# Mutating a minibinder against a Nomurabacteria phosphoribosyltransferase domain

The target was the phosphoribosyltransferase domain-containing protein from Candidatus Nomurabacteria.

Target sequence: MNDLNSIGQKVNQFVIEHQAELADFDLVIGVSRGGLIPAALIAAKLDKPLIAAYIDRQNKVYLDKPEWIKDKKVLLVDDICRTGLTLSLIKKLAEEASPSLLKTFTLFCLSKSSFKTDYTTIIETDIKLPWD

Starting minibinder sequence: SEEELKEKMEEIIRLLGEITDMSEEQEKFVQSLMKFIANSENKEFISDAMDFVIFLLKFFKKQAEEQ

Folding the sequences together gives this model.
């Protein structure tokens, strides 16, 4: 079940399970649009600032407030990793802003994805989320 | 457009006035997006975030009505 309540419980479990590690993060980056919901929820639970990234149809990456990233521990958040292209391109741009650490989170990741998300739940077939 | 953003903000304010029993956790969630909106300089990011605030508030209102 992938309603908003179950997604909230999933994020809560993630934060509890990794509490010591997550407490050291400085900044959350949400991948617009779908990633903004889990990113905002994580940022709220950690009491940390939130910025956004977006990738257009030509695979050009836009990053809000890249100056906030330098020397920071950053969590990059999306909702679903399907092929991994979006996260690989956004991660590359975020890394160019010189964070001290960058980790990635998605609610789910398709098993066929070429991108290795640091925190995720692997799924075999695509799913719908309540904001789809 | 700035008119669309204004309309979305008016909708957010109206929904906030209609919801009387948001939990502390729900308030922090909404506030995380509102802080993002206040700090962002990109109108498309702001518009997307406002859509999600409206989505969340409608969900919380419906949930409160169902008990």
């Amino acid at each position: 079940m992938n309603d908003l309540n179950s997604i909230g419980q999933k994020v809560n479990q993630f934060v509890i399970e990794h509490q010591a590690e997550l407490a050291d993060f400085d900044l959350v980056i949400g991948v617009s649009r779908g990633g903004l919901i889990p990113a905002a929820l994580i940022a709220a639970k950690l009491d940390k600032p939130l910025i956004a990234a977006y990738i257009d149809r030509q695979n050009k990456v836009y990053l809000d407030k890249p100056e906030w990233i330098k020397d920071k521990k950053v969590l990059l958040v999306d909702d679903i990793c399907r092929t991994g292209l979006t996260l690989s391109l956004i991660k590359k741009l975020a890394e160019e802003a010189s964070p001290s650490l960058l980790k990635t989170f998605t609610l789910f990741c398709l098993s066929k994805s070429s991108f290795k998300t640091d925190y995720t739940t692997i799924i075999e077939t695509d799913i719908k989320l309540p904001w789809d | 457009s700035e008119e669309e953003l204004k309309e979305k903000m008016e909708e957010i304010i109206r929904l906030l006035g209609e919801i009387t029993d948001m939990s502390e956790e729900q308030e922090k969630f909404v506030q995380s997006l509102m802080k993002f909106i206040a700090n962002s300089e990109n109108k498309e990011f702001i518009s997307d975030a406002m859509d999600f605030v409206i989505f969340l508030l409608k969900f919380f209102k419906k949930q409160a009505e169902e008990q």

All structures and binding outcomes described here were predicted by computer, and none was measured.

## F29W + D48A + F55A

The combination F29W + D48A + F55A was expected to reduce affinity greatly relative to the starting design, which remained the baseline. Originally, binder Phe29 rested on target Ala40 and Leu41, and binder Phe55 on target Pro130. Binder Asp48 made a hydrogen bond to target Ser32 and a salt bridge with target Arg33. The variant could not be placed reliably on the target, so its contacts were unknown, and no single mutation could be blamed.

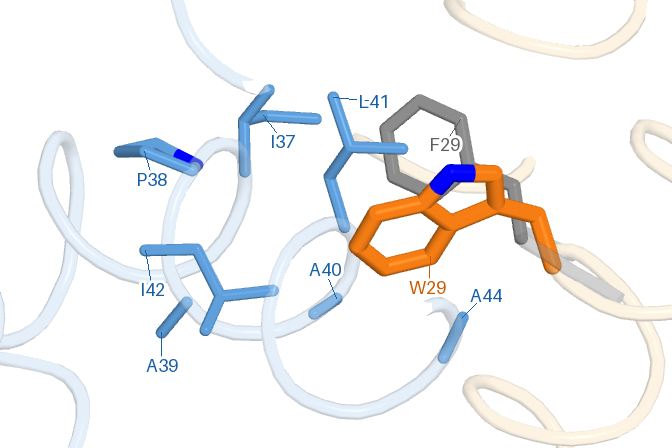
F29W is shown laid onto the earlier design's pose, with the old side chain gray, the new one orange and target residues, including Ile37, Ala40 and Leu41, blue. In every panel, a dashed line is a polar contact in that particular model; only those that persist from model to model count as bonds in the text.

## N39H

N39H, in the binder's second helix, was expected to enhance affinity. Asn39 had only grazed target Lys65 and Trp68, whereas histidine settled against Trp68. Its flat aromatic ring probably offered the tryptophan a better packing surface than the small amide had. This variant became the baseline.

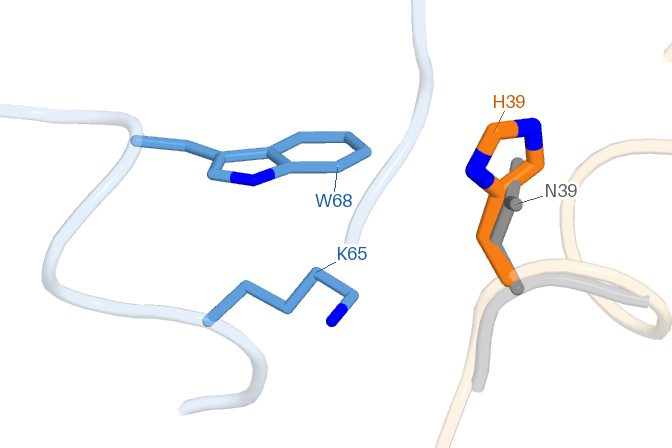
N39H is shown beside target Lys65 and Trp68.

## N42D

N42D was expected to cause a large reduction in affinity and was dropped. Asn42, in the loop between the binder's second and third helices, had no stable contact with the target, and the variant had no dependable binding pose. The contacts therefore did not explain the result, although an added negative charge might have disturbed the loop.

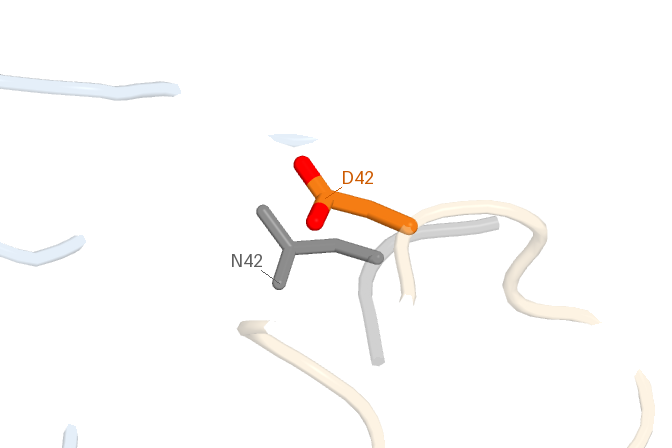
N42D is shown with no target residue near enough to draw.

## F36Y

F36Y was expected to reduce affinity sharply. From the second helix, binder Phe36 had packed against target Leu50, Ile51 and Ala52, a nonpolar stretch of strand. With tyrosine, no convincing complex emerged. Tyrosine adds only a hydroxyl, but burying a polar group without a good hydrogen-bond partner is costly, and that may have been the difficulty here. The baseline kept Phe36.

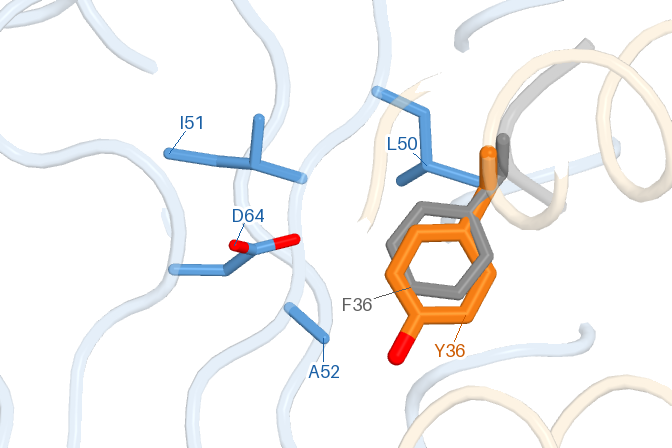
F36Y is shown with target Leu50, Ile51, Ala52 and Asp64.

## L33F

With L33F, expected affinity fell steeply, so the baseline stood. Binder Leu33, on the second helix, had lain against Ala40 in a target helix, while the variant's position on the target was uncertain. Both side chains are hydrophobic, which suggested a problem of shape: the larger, rigid ring may not have fitted between the helices.

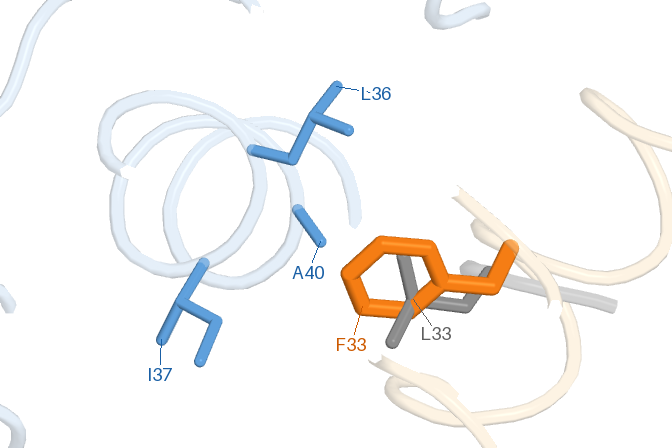
L33F is shown near target Leu36, Ile37 and Ala40.

## E25Y + H39N + L56V

Together, E25Y + H39N + L56V were expected to reduce affinity substantially, and none was kept. On the binder's second helix, Tyr25 packed against target Leu41 and Lys45, where glutamate had only brushed Lys45. However, restoring binder Asn39 gave up target Trp68, and shortening Leu56 to valine on the third helix lost target Ile37 while retaining Leu4. Elsewhere, binder Phe52 gained target Gly34, and binder Phe45 lost target Ser32. Undoing N39H probably contributed, but its share could not be separated from the others.

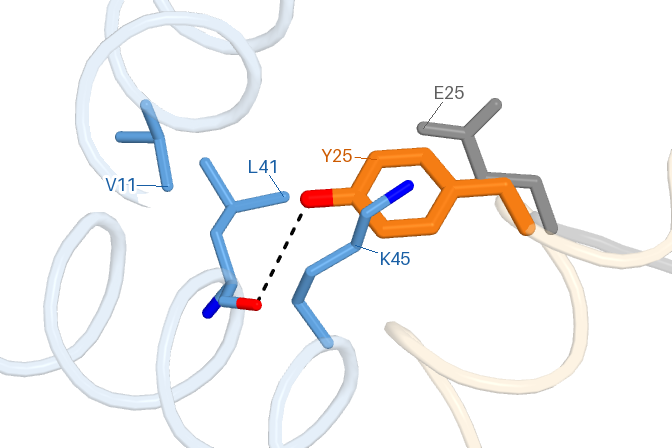
E25Y is shown with target Val11, Leu41 and Lys45.

## F29W

On its own, F29W was expected to enhance affinity. The tryptophan, on the second helix, preserved phenylalanine's contacts with target Ala40 and Leu41 and extended to Leu4 and Ile37. It also hydrogen-bonded to the backbone of target Ile37, which phenylalanine, lacking a ring NH, could not do. Binder Phe55 gained contact with target Leu4 as well.

The broader ring and its polar anchor plausibly explained the gain, and F29W joined N39H in the baseline. In hindsight, the loss with F29W + D48A + F55A probably came from one or both alanines.

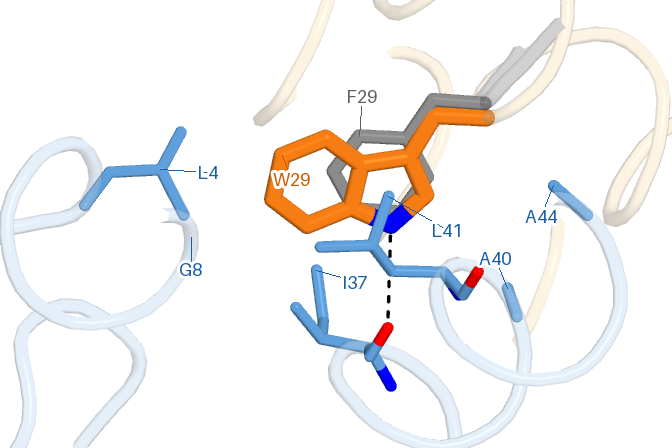
F29W is shown among target Leu4, Ile37, Ala40 and Leu41.

## Q31G

Q31G left expected affinity essentially unchanged. Neither glutamine nor glycine at this second-helix position made a lasting contact with the target. Glycine tends to destabilize helices, but no clear penalty appeared here. The baseline retained Gln31.

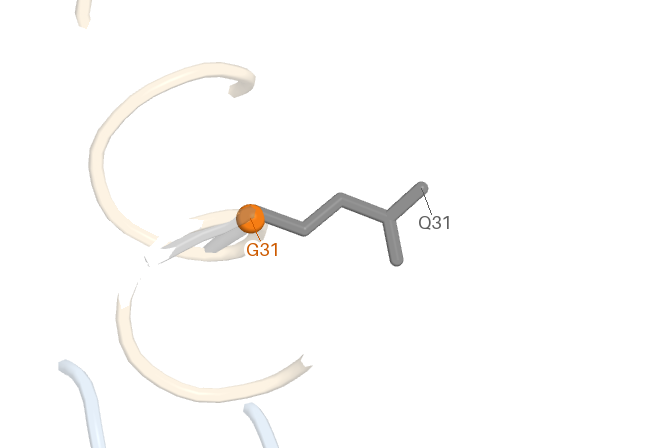
Q31G is shown without target residues, as none lay close enough.

## F45I

F45I was expected to make no appreciable difference to affinity, and it was not adopted. Phe45, on the binder's third helix, had touched target Ser32, Ala52, Ala53, Tyr54 and Asp64, of which isoleucine held only Ala52 and Tyr54. Binder Asn42 gained a hydrogen bond to target Tyr54, while binder Leu56 lost target Ile37. A smaller hydrophobic residue apparently sufficed, showing that a side chain with many neighbours can still be replaceable.

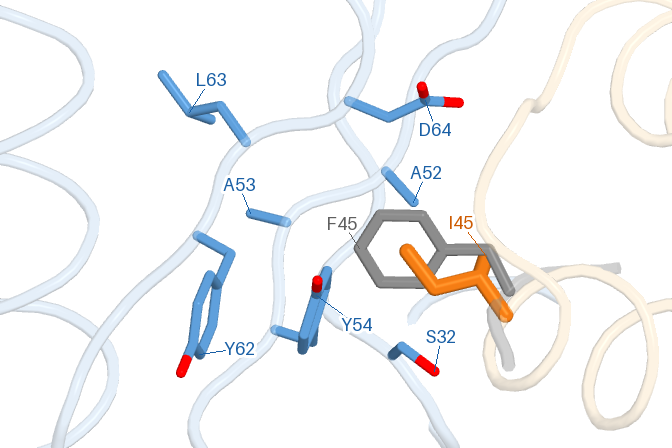
F45I is shown with target residues including Ser32, Ala52, Tyr54 and Asp64.

## E44R

The charge reversal E44R was expected to reduce affinity. At the start of the third helix, arginine preserved glutamate's hydrogen bond to target Tyr54 and added packing against it. Farther away, though, binder Trp29 lost its hydrogen bond to target Ile37 and its packing against Ile37 and Ala40. The local gain may have come with a shift that unseated the tryptophan. Glu44 stayed in the baseline.

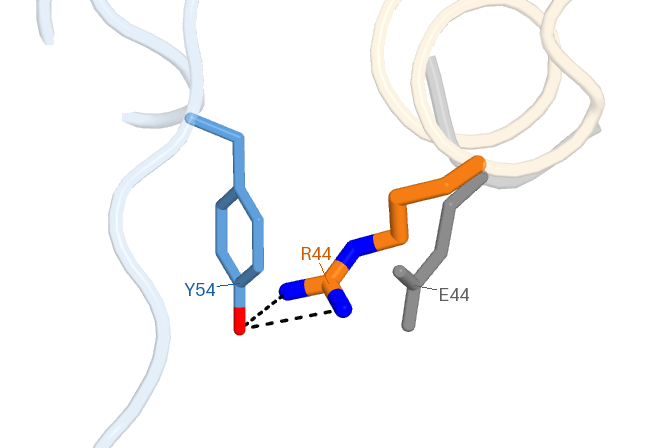
E44R is shown next to target Tyr54.

## S32P

S32P was expected to reduce affinity severely and was discarded. Binder Ser32, in the second helix, had hydrogen-bonded to the backbone of target Ala40 and nestled against Ala40 and Ala44. Proline kept the packing but could not donate the bond. Binder Glu25 also lost a salt bridge with target Lys45, and binder Trp29 lost its bond to target Ile37 and its contact with Ala40. The missing hydroxyl was a likely cause, perhaps compounded by proline distorting the helix.

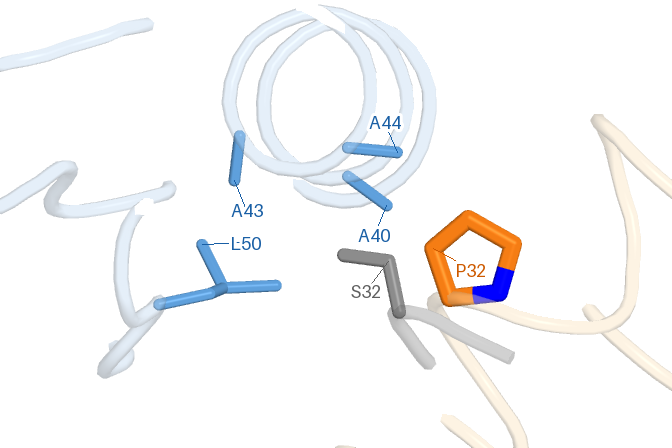
S32P is shown with target Ala40, Ala43, Ala44 and Leu50.

## S32A

For S32A, expected affinity was also far below the baseline. Alanine still touched target Ala40 but lost the backbone hydrogen bond and the contact with Ala44. Binder Trp29 came away from target Ile37 and Ala40, losing its own hydrogen bond too. Because alanine suits helices well, helix distortion was unlikely to explain both substitutions. Their shared loss of the hydroxyl suggested that serine's bond helped seat this helix, and binder Ser32 was retained.

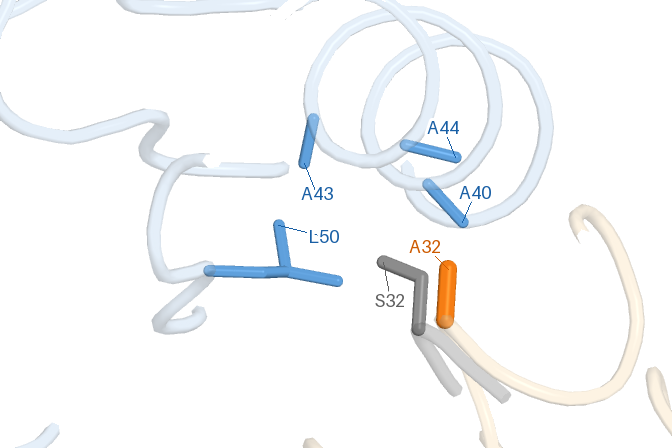
S32A is shown facing target Ala40, Ala43, Ala44 and Leu50.

## F45M + D48Q + F60Y

The third-helix mutations F45M + D48Q + F60Y were expected to reduce affinity, leaving the baseline as it was. Binder Met45 kept target Ala52, Ala53 and Tyr54 but lost Ser32 and Asp64. Binder Gln48 still hydrogen-bonded to target Ser32 and lay against Arg33, but its neutral amide could not form the salt bridge. Binder Tyr60 lacked phenylalanine's faint contact with target Leu4, and binder Leu56 lost target Ile37. The missing charge pair was a reasonable suspect, though D48Q was not tested alone.

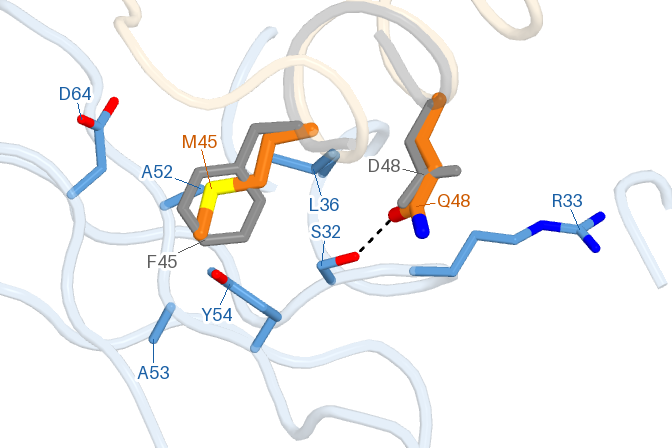
F45M and D48Q are shown with target residues including Ser32, Arg33, Ala52 and Tyr54.

## F36V

With F36V, affinity was expected to stay about the same. The shorter side chain reached target Leu50 but no longer Ile51 or Ala52. Binder His39 gained a backbone hydrogen bond with target Lys65, while binder Glu41 lost its salt bridge to that lysine, and binder Phe45 exchanged target Ser32 for Leu63. Set beside F36Y, this suggested that nonpolar character mattered more here than an aromatic ring. The mutation was not carried forward.

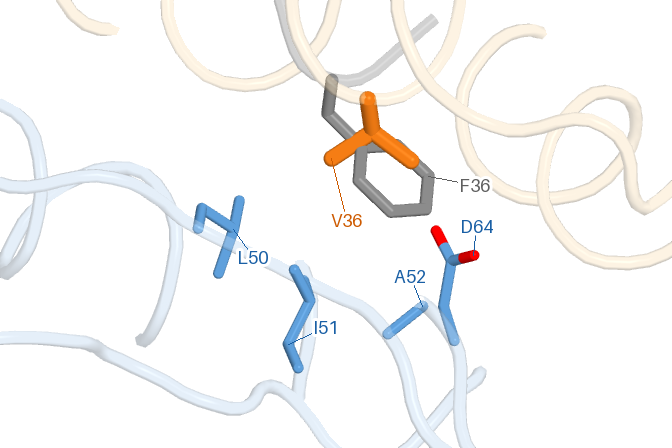
F36V is shown beside target Leu50, Ile51, Ala52 and Asp64.

## F45K + D51W + Q63T

F45K + D51W + Q63T, all on the third helix, were expected to reduce affinity greatly, and the baseline held. Binder Phe45 had rested on a patch including target Ala52 and Tyr54, binder Asp51 had formed a salt bridge with target Arg33, and binder Gln63 had hydrogen-bonded to target Asn5. The variant's placement was too uncertain to read new contacts from. A charge on a largely nonpolar patch or the lost salt bridge could have been responsible, but the effects could not be separated.

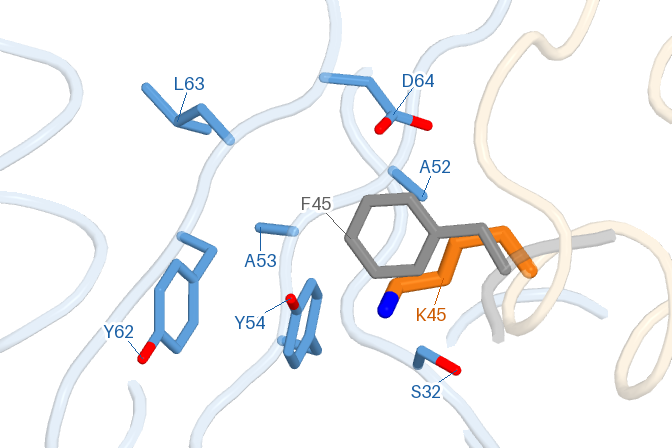
F45K is shown with target residues including Ala52, Tyr54, Tyr62 and Asp64.

## F36M + A49Q + F52A

The variant F36M + A49Q + F52A was expected to enhance affinity, and all three mutations entered the baseline. The binder's flexible, nonpolar Met36 kept target Leu50, Ile51 and Ala52 and added target Leu36. On the third helix, binder Ala49 had scarcely reached target Leu36, whereas glutamine packed against Leu36 and Tyr54 and hydrogen-bonded to the tyrosine. Trimming binder Phe52 to alanine gave up target Arg33, Ile37 and Trp131, leaving only Leu36.

Neighbouring contacts changed too. Binder Leu33 reached target Leu36, binder Ser40 hydrogen-bonded to target Tyr54, and binder Glu41 gained a backbone hydrogen bond with target Asp64. Binder Phe45 lost target Ser32, Ala52 and Ala53. Removing bulky rings may have made room for the glutamine and let the loop settle closer, but the gain could be credited only to the combination.

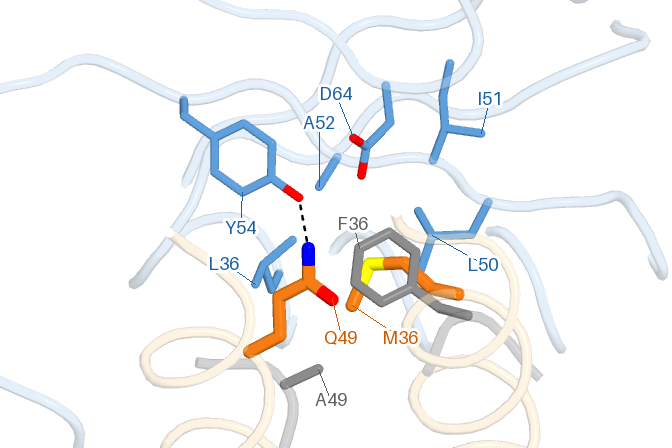
F36M and A49Q are shown with target residues including Leu36, Leu50, Ala52 and Tyr54.

## M36R + F55I + F59Q

With M36R + F55I + F59Q, expected affinity dropped far below the baseline, and none was kept. Binder Arg36 hydrogen-bonded to the backbone of target Leu50 and formed a salt bridge with target Asp64, but lost target Leu36 and Ala52. On the third helix, binder Ile55 exchanged target Pro130 for Ile37 while keeping Trp131, and binder Gln59 kept target Leu4 but lost Asn5.

Binder Asp51 and Phe60 gained packing against target Arg33 and Leu4, respectively. In the loop, however, binder Ser40 lost its bond to target Tyr54, and binder Glu41 lost its backbone bond with target Asp64 and its packing against Lys65. Arginine may have competed with the loop for Asp64, although the two lost rings could also have mattered.

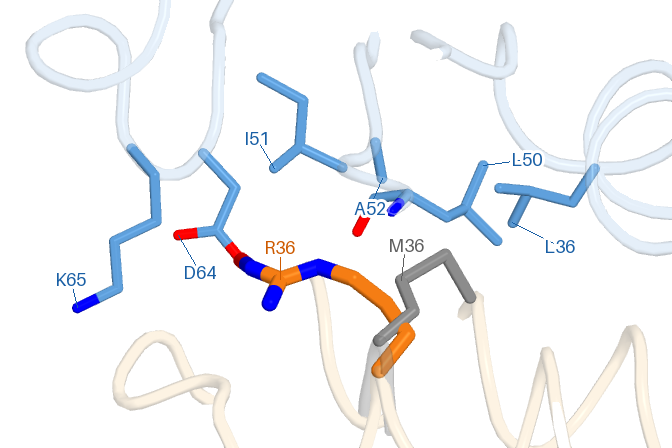
M36R is shown with target residues including Leu36, Leu50, Asp64 and Lys65.

## The final design and what the target favors

The best design carried F29W + F36M + N39H + A49Q + F52A, which together were expected to enhance affinity greatly over the start. Its interface was predicted with confidence.

Final sequence: SEEELKEKMEEIIRLLGEITDMSEEQEKWVQSLMKMIAHSENKEFISDQMDAVIFLLKFFKKQAEEQ

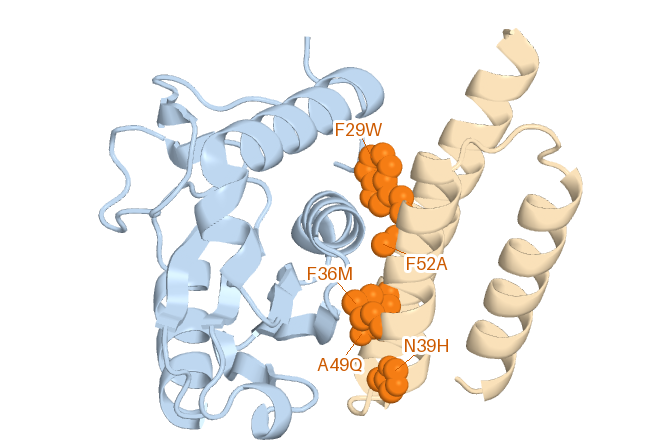
The whole final complex is shown with the target pale blue, the binder pale orange and the side chains that differ from the start as orange spheres.

On the binder's second helix, the predictions favored tryptophan at 29 and serine at 32, each hydrogen-bonded to the target's backbone, along with leucine at 33 and histidine at 39 against target Trp68. Position 36 suited a nonpolar side chain facing the target strand from Leu50 to Ala52. In the binder's loop, Ser40, Glu41 and Asn42 supplied polar partners around target Tyr54, Asp64 and Lys65.

On the third helix, phenylalanine and isoleucine served about equally at 45, while glutamine at 49 and alanine at 52 were favored as a set with methionine at 36. The best design also kept acidic residues at 48 and 51 beside target Arg33, and hydrophobic ones at 55, 56 and 59 over target Leu4, Ile37, Pro130 and Trp131, though these positions were changed only in combinations.

The predictions argued against removing the hydroxyl at binder position 32, placing a bulky ring at 33 or a polar group at 36, and introducing aspartate at 42 or arginine at 44.